# Substitutions in a minibinder against bacterial thioredoxin

The target is bacterial thioredoxin.

Target sequence: MAKEFTDSEMDNLLAQESLIVIDFWAEWCGPCKKLSPVIDELAEEYDGVVDIRKCDVEENVEVASKFGVMAIPTIVLVKGGKEITRRTGTIKKDQLKSLIEENK

Starting binder: GDEDRRIARLYLRMEANGMSFEERKRILRENLLDPDDDFTEEEIERFLEGQLRLFRRIRARMAA

The predicted pose of the binder on its target:
């Protein structure tokens, strides 16, 4: 399963240079829950290569605010502590994998 | 980019035009849900209400 991206860990995680993928979700978000197993599959496939994490926007208001996440599901790609791209709305595994490959 | 934040700008336009709650929900449904997904109407309502709460909360924090 993908690890969490939390308010308390934000500064440490953003200090890394390599690609981080953040899946912003909430319990009330049906599409987020459908995407969740796709995120878990990719976290396993990219283990040790790309850091893929989930961020519950109800529990992690500082992270959501920092990235201006006003709608979910939203996938944010971060490299060198800076957002490089994002996708809001549903996304298929192949599309997300292509996005990761283009930016890793 | 600006294109990646299209939904936030769309929501701000809804507020500027004074759109009803039902109209805002319809627009969010069209932009955030795949029509092929089998969500119940209850799941869709929770999703849309959650989206509106999230938007207002984050906007308020960014404006402060």
């Amino acid at each position: 399963m993908a690890k969490e991206f939390t308010d308390s860990e934000m500064d440490n995680l953003l200090a890394q240079e390599s690609l981080i993928v953040i899946d912003f979700w909430a319990e009330w978000c049906g599409p987020c829950k459908k995407l969740s197993p796709v995120i878990d599959e990719l976290a396993e496939e990219y283990d040790g290569v790309v850091d893929i994490r989930k961020c519950d926007v109800e529990e992690n208001v500082e992270v959501a605010s920092k990235f201006g996440v006003m709608a979910i599901p939203t996938i944010v790609l971060v490299k060198g502590g800076k957002e490089i791209t994002r996708r809001t709305g549903t996304i298929k595994k192949d599309q997300l994998k292509s996005l990761i490959e283009e930016n890793k | 980019g600006d294109e990646d934040r299209r939904i936030a700008r769309l929501y701000l336009r809804m507020e500027a035009n004074g759109m009803s709650f039902e109209e805002r929900k319809r627009i969010l449904r069209e932009n955030l849900l795949d029509p092929d997904d089998d969500f119940t109407e209850e799941e869709i309502e929770r999703f849309l209400e959650g989206q509106l709460r999230l938007f207002r909360r984050i906007r308020a924090r960014m404006a402060a």

Every structure and binding outcome here is predicted by modelling the interface, not measured.

## 1. Gly1→Asn/Gln51→Asn

Binder Gly1 has no lasting target contact. Gln51, in helix 3, rests against target Trp28, Ala71 and Ile72 and hydrogen-bonds to the Ile72 backbone. Following these substitutions, predicted binding is essentially unaltered, so the starting binder remains the incumbent.

Asn1 is also unengaged. Asn51 loses the packing against Ile72 but keeps the hydrogen bond, suggesting that a shorter amide suffices.

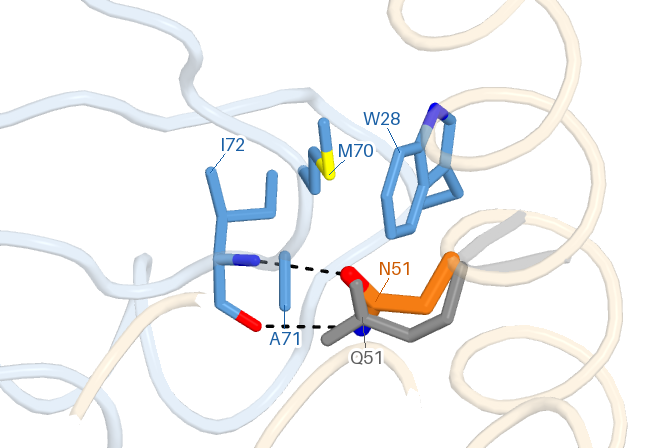
Gln51→Asn, with the old side chain gray, the new one orange, and target Trp28, Met70, Ala71 and Ile72 blue. These views use one predicted model apiece and draw its polar contacts as dashes; only those that persist from model to model count as bonds in the text.

## 2. Gln51→Asn/Phe55→Tyr

Binder Gln51 bonds to the target's Ile72 backbone, and Phe55, a turn further along, lies against target Met70. Relative to the incumbent, this pair seems to leave modelled complex formation unaffected.

Asn51 keeps the bond and Tyr55 still meets Met70, with no evident target partner for its hydroxyl.

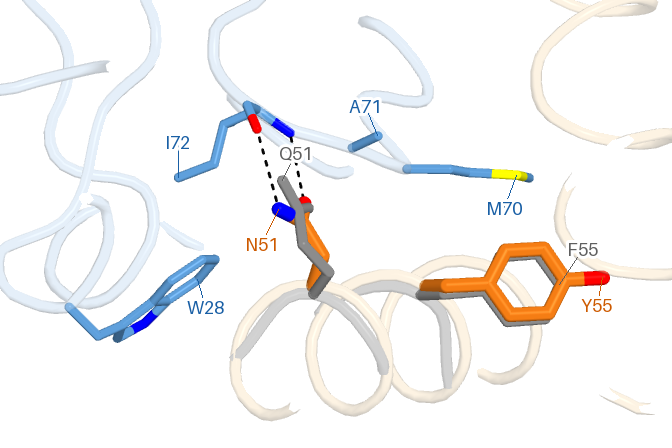
Gln51→Asn/Phe55→Tyr beside target Trp28, Met70, Ala71 and Ile72.

## 3. Ala8→Leu/Phe39→Glu

Ala8, in binder helix 1, grazes target Met70, while loop residue Phe39 covers target Gly30, Pro31 and Lys34. This variant is expected to bind less tightly than the incumbent.

Leu8 still only grazes Met70. Glu39 forms a salt bridge with Lys34 but gives up the ring's packing. An exposed ion pair may be poor compensation, though Leu8 could also contribute.

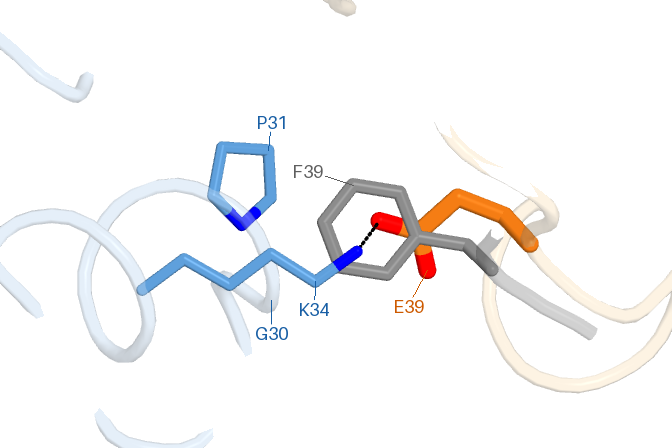
Phe39→Glu beside target Gly30, Pro31 and Lys34.

## 4. Arg13→Asp/Gln51→Asn

Arg13, in binder helix 1, makes no consistent target contact, and Gln51 sits against target Trp28, Ala71 and Ile72. Bottom line on this pair: improved predicted binding, and a new incumbent.

Asp13 stays off the interface, Asn51 keeps the backbone bond, and binder Phe47 gains contact with target Pro73. That contact also appears in design 1, so it doesn't explain the gain. The charge reversal may help indirectly, but it is not tested alone.

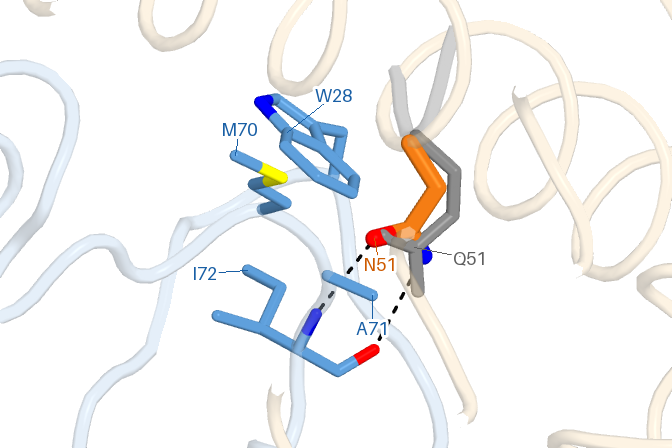
Gln51→Asn among target Trp28, Met70, Ala71 and Ile72.

## 5. Asp4→Ala/Asn51→Gln

Asp4, in binder helix 1, touches target Arg86 and forms a salt bridge with it, while Asn51 bonds to target Ile72. Following these substitutions, predicted binding is reduced.

Ala4 hardly reaches Arg86, and Gln51 keeps the bond. Elsewhere, binder Tyr11 loses its packing and backbone hydrogen bond with target Met70, and binder Leu32 leaves target Ala71. These losses may reflect a shifted fit, which either substitution could cause.

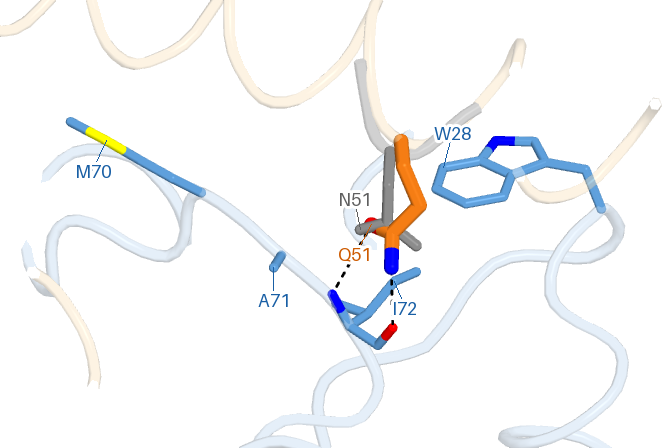
Asn51→Gln beside target Trp28, Met70, Ala71 and Ile72.

## 6. Leu33→Val/Met62→Asn

Binder loop residue Leu33 touches target Pro31, and Met62, late in helix 3, lies against target Gly68 and Met70. Relative to the incumbent, modelled complex formation seems unaffected.

Val33 falls out of contact, while Asn62 hydrogen-bonds to target Ser65, including its backbone. The new polar contacts may offset the lost packing, or both positions may matter little.

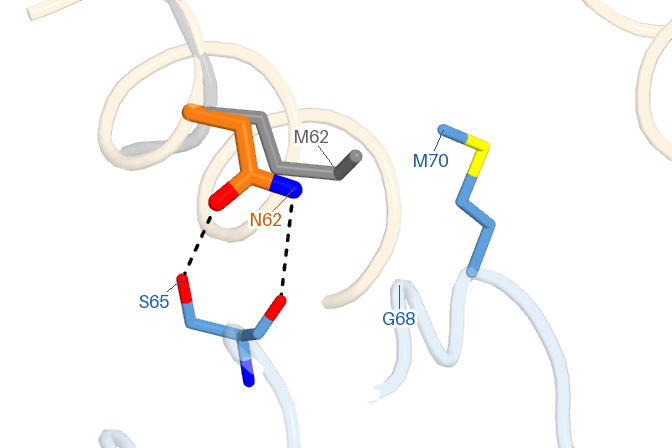
Met62→Asn near target Ser65, Gly68 and Met70.

## 7. Phe47→Met/Met62→Leu

Phe47, in binder helix 3, nestles against target Cys29, Pro31 and Pro73, and Met62 meets target Gly68 and Met70. This variant is predicted to bind less tightly than the incumbent.

Met47 retains only Pro31, Leu62 just brushes target Ser65 and Met70, and binder Tyr11 loses Met70. A flexible chain plausibly fills the space by the prolines less well than a ring, although Leu62 may share the blame.

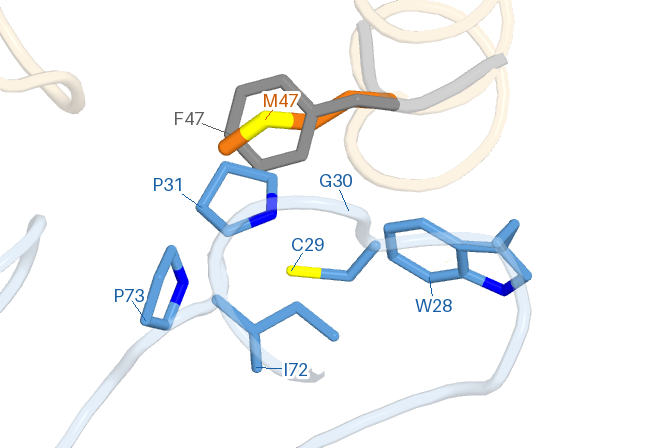
Phe47→Met near target Trp28, Cys29, Pro31 and Pro73.

## 8. Arg61→Lys

Arg61, in binder helix 3, leans on target Val61 and forms a salt bridge with target Glu62. Bottom line on this substitution: predicted binding unaffected.

Lys61 keeps both interactions and also lies against target Glu62 and Ser65. Either long, positive side chain apparently serves.

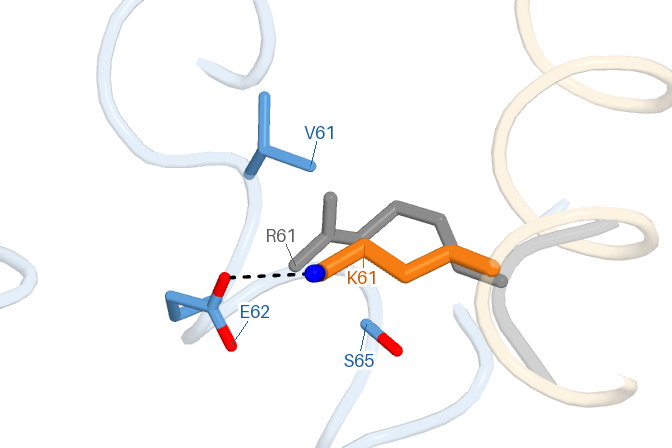
Arg61→Lys beside target Val61, Glu62 and Ser65.

## 9. Phe47→Asp

Binder Phe47 contacts target Cys29, Pro31 and Pro73. Following its replacement with aspartate, predicted binding is reduced.

Asp47 reaches only Pro31, and binder Tyr11 and Leu32 lose target Met70 and Ala71, respectively. This design isolates position 47: a short carboxylate probably underfills the nonpolar patch and is costly to strip of water.

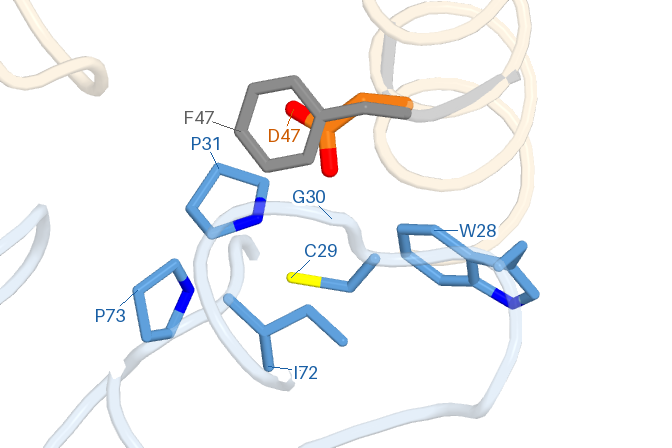
Phe47→Asp near target Cys29, Pro31, Ile72 and Pro73.

## 10. Glu3→Asp/Asp37→Gly

Glu3, in binder helix 1, skims the target strand from Arg86 to Thr88, and loop residue Asp37 forms a salt bridge with target Lys34. This variant is expected to bind about as well as the incumbent.

Asp3 remains marginal, Gly37 loses Lys34, and binder Asp4 loses its salt bridge to Arg86. These ion pairs seem to contribute little, perhaps because water competes for them.

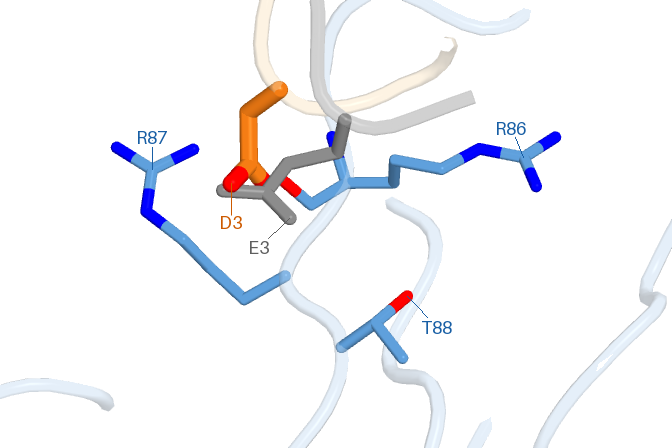
Glu3→Asp beside target Arg86, Arg87 and Thr88.

## 11. Arg57→Ile

Arg57, in binder helix 3, bonds to the target's Val57 backbone, pairs with its Glu58 and touches its Val61. Relative to the incumbent, isoleucine seems to leave modelled complex formation unaffected.

Ile57 only brushes Val61, but binder Arg53 takes up a salt bridge with Glu58, which may compensate.

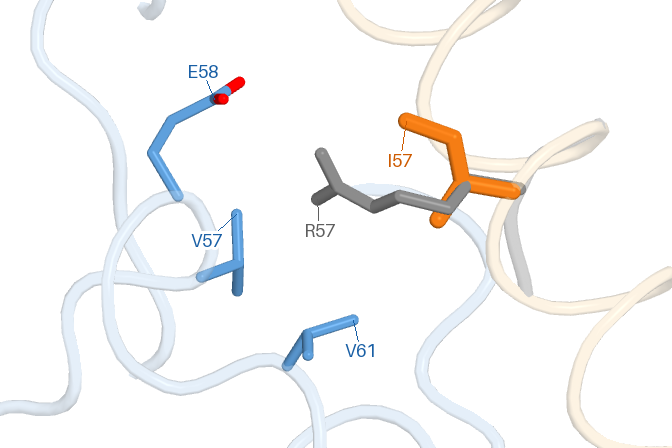
Arg57→Ile near target Val57, Glu58 and Val61.

## 12. Asp4→Ala/Phe55→Tyr

Binder Asp4 pairs with target Arg86, and Phe55 rests on target Met70. Bottom line on these substitutions: improved predicted binding, so both join Asp13 and Asn51 in the incumbent.

Ala4 touches Arg86 without the salt bridge, and Tyr55 keeps Met70. Binder Glu3 now settles against target Thr88 and bonds to its backbone, so a better-seated helix 1 may explain the gain. Neither substitution brings a gain in its earlier pairing, and neither can take sole credit.

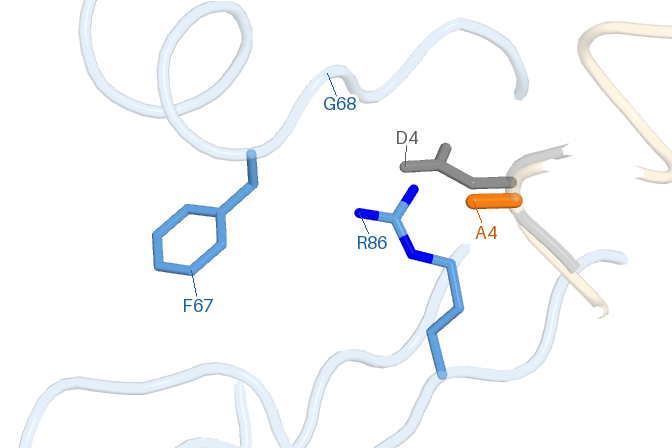
Asp4→Ala near target Phe67, Gly68 and Arg86.

## 13. Asp34→Gly/Arg57→Val

Binder loop residue Asp34 touches target Thr90, while Arg57 engages target Val57, Glu58 and Val61. Following these substitutions, predicted binding is essentially unaltered.

Val57 scarcely reaches Val61, but the backbones of binder Gly34 and Leu32 hydrogen-bond to Thr90. Those bonds may balance the losses, though design 11 already suggests that Arg57 is dispensable.

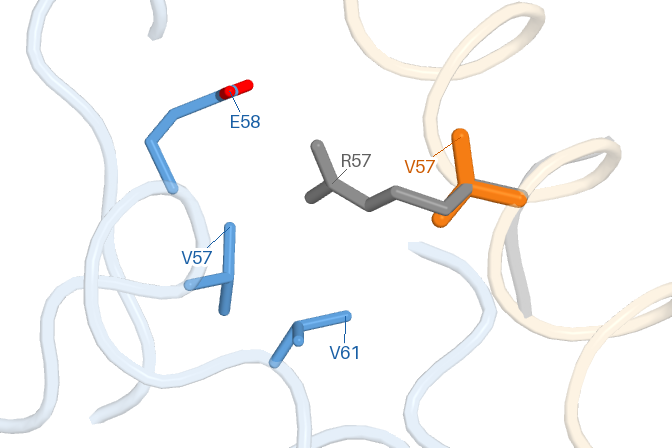
Arg57→Val near target Val57, Glu58 and Val61.

## 14. Glu3→Gln/Leu32→Glu

Binder Glu3 lies along target Arg86 to Thr88, bonding to the Thr88 backbone, and Leu32, in helix 2, touches target Ala71. Relative to the incumbent, this pair seems to strongly disfavor complex formation in the model.

Gln3 keeps only packing against Thr88, and Glu32 leaves Ala71 while its backbone bonds to target Thr90. Binder Ala4 and Ile7 lose Arg86 and Thr88, and Tyr11 loses its bond to target Met70. A charge at a nonpolar contact may displace helix 1, although Gln3 could contribute too.

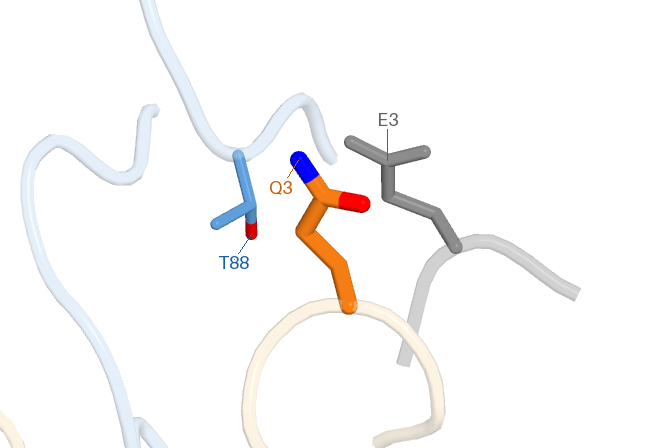
Glu3→Gln beside target Thr88, with the old binder superimposed on the new pose.

## 15. Phe39→Met/Tyr55→Val

Binder Phe39 covers target Gly30, Pro31 and Lys34, and Tyr55 meets target Met70. This variant is expected to bind less tightly than the incumbent.

Met39 holds only Pro31, and binder Asp37 loses Lys34. Val55 still touches Met70, but binder Leu54 no longer does. Together with design 3, this suggests that a broad ring suits position 39, though neither design isolates it.

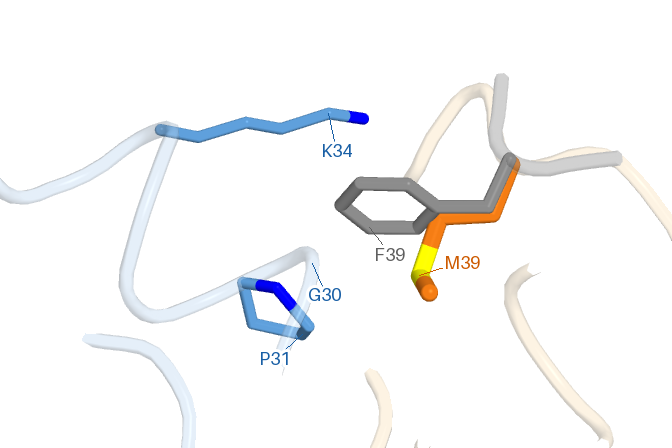
Phe39→Met beside target Gly30, Pro31 and Lys34.

## 16. Phe47→Trp

Binder Phe47 sits against target Cys29, Pro31 and Pro73. Bottom line on tryptophan here: improved predicted binding, and Trp47 joins the incumbent.

Trp47 keeps Cys29 and Pro31 and trades the Pro73 contact for a hydrogen bond to the target's Ile72 backbone. Indole likely helps by combining an aromatic face with an NH donor that phenylalanine lacks. Binder Leu32 also moves from target Ala71 to Thr88 and Gly89, forming a main-chain bond with Thr90.

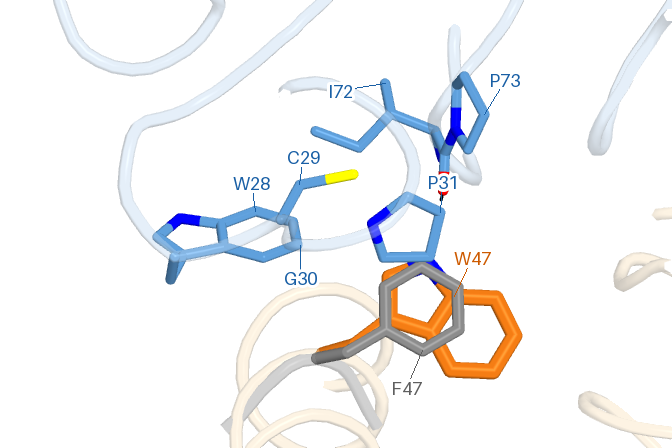
Phe47→Trp among target Cys29, Pro31, Ile72 and Pro73.

## 17. Tyr55→Ala/Arg57→Glu

Binder Tyr55 touches target Met70, and Arg57 pairs with target Glu58. Following these substitutions, predicted binding is essentially unaltered.

Glu57 loses the salt bridge and only grazes target Val61. Ala55 still meets Met70, and binder Arg59 joins it there, possibly making up for the missing ring.

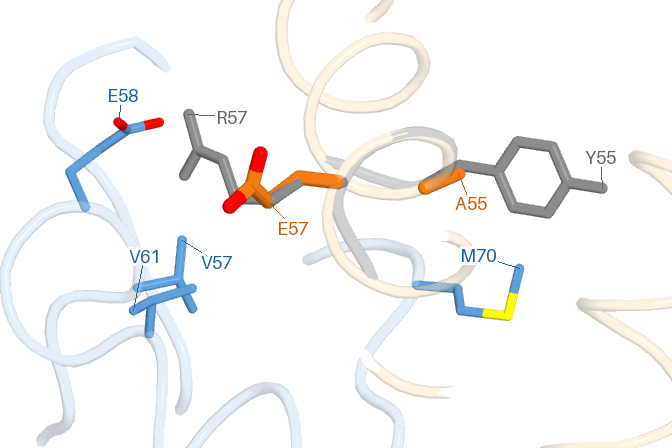
Tyr55→Ala/Arg57→Glu near target Val57, Glu58, Val61 and Met70.

## 18. Leu32→Ile/Asn51→Thr

Binder Leu32 touches target Thr88 and Gly89 and bonds to Thr90. Asn51 meets target Trp28 and Ala71 and bonds to Ile72. Relative to the incumbent, this pair seems to disfavor modelled complex formation.

Ile32 loses only Gly89, whereas Thr51 loses both Trp28 and the Ile72 bond. Threonine is probably too short to replace the amide, though isoleucine's branching may also matter.

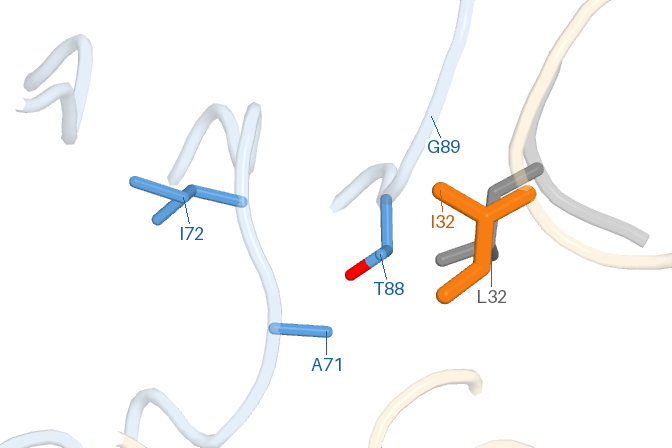
Leu32→Ile near target Ala71, Ile72, Thr88 and Gly89.

## What the predictions favor

The best binder is design 16, carrying Asp4→Ala/Arg13→Asp/Phe47→Trp/Gln51→Asn/Phe55→Tyr. It is predicted to bind far better than the starting binder, and its modelled interface is a confident one.

Final binder: GDEARRIARLYLDMEANGMSFEERKRILRENLLDPDDDFTEEEIERWLEGNLRLYRRIRARMAA

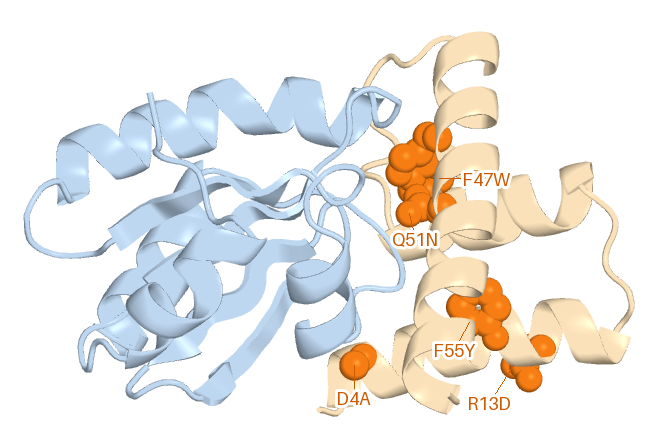
The final complex, with the target pale blue, the binder pale orange and the substituted side chains as orange spheres.

The predictions favor nonpolar packing combined with hydrogen bonds to the target's backbone. The clearest preference is an aromatic ring at binder position 47, with tryptophan the best tried, covering target Cys29 and Pro31 while bonding to Ile72. Paired substitutions also point to an amide at 51 for the same backbone, phenylalanine at 39 and leucine at 32.

Binder Leu54 and Ile58 pack broadly around target Met70, though neither is varied. Tyr11 bonds to the Met70 backbone, a contact missing from several designs with poorer predicted binding. Ala4, Asp13 and Tyr55 arrive in paired substitutions, so their individual value is uncertain.

Binder position 57 tolerates very different side chains, 61 accepts lysine, and several salt bridges appear expendable. The predictions argue against giving up the rings at 39 or 47, replacing the amide at 51 with threonine, or placing carboxylates at 32, 39 or 47.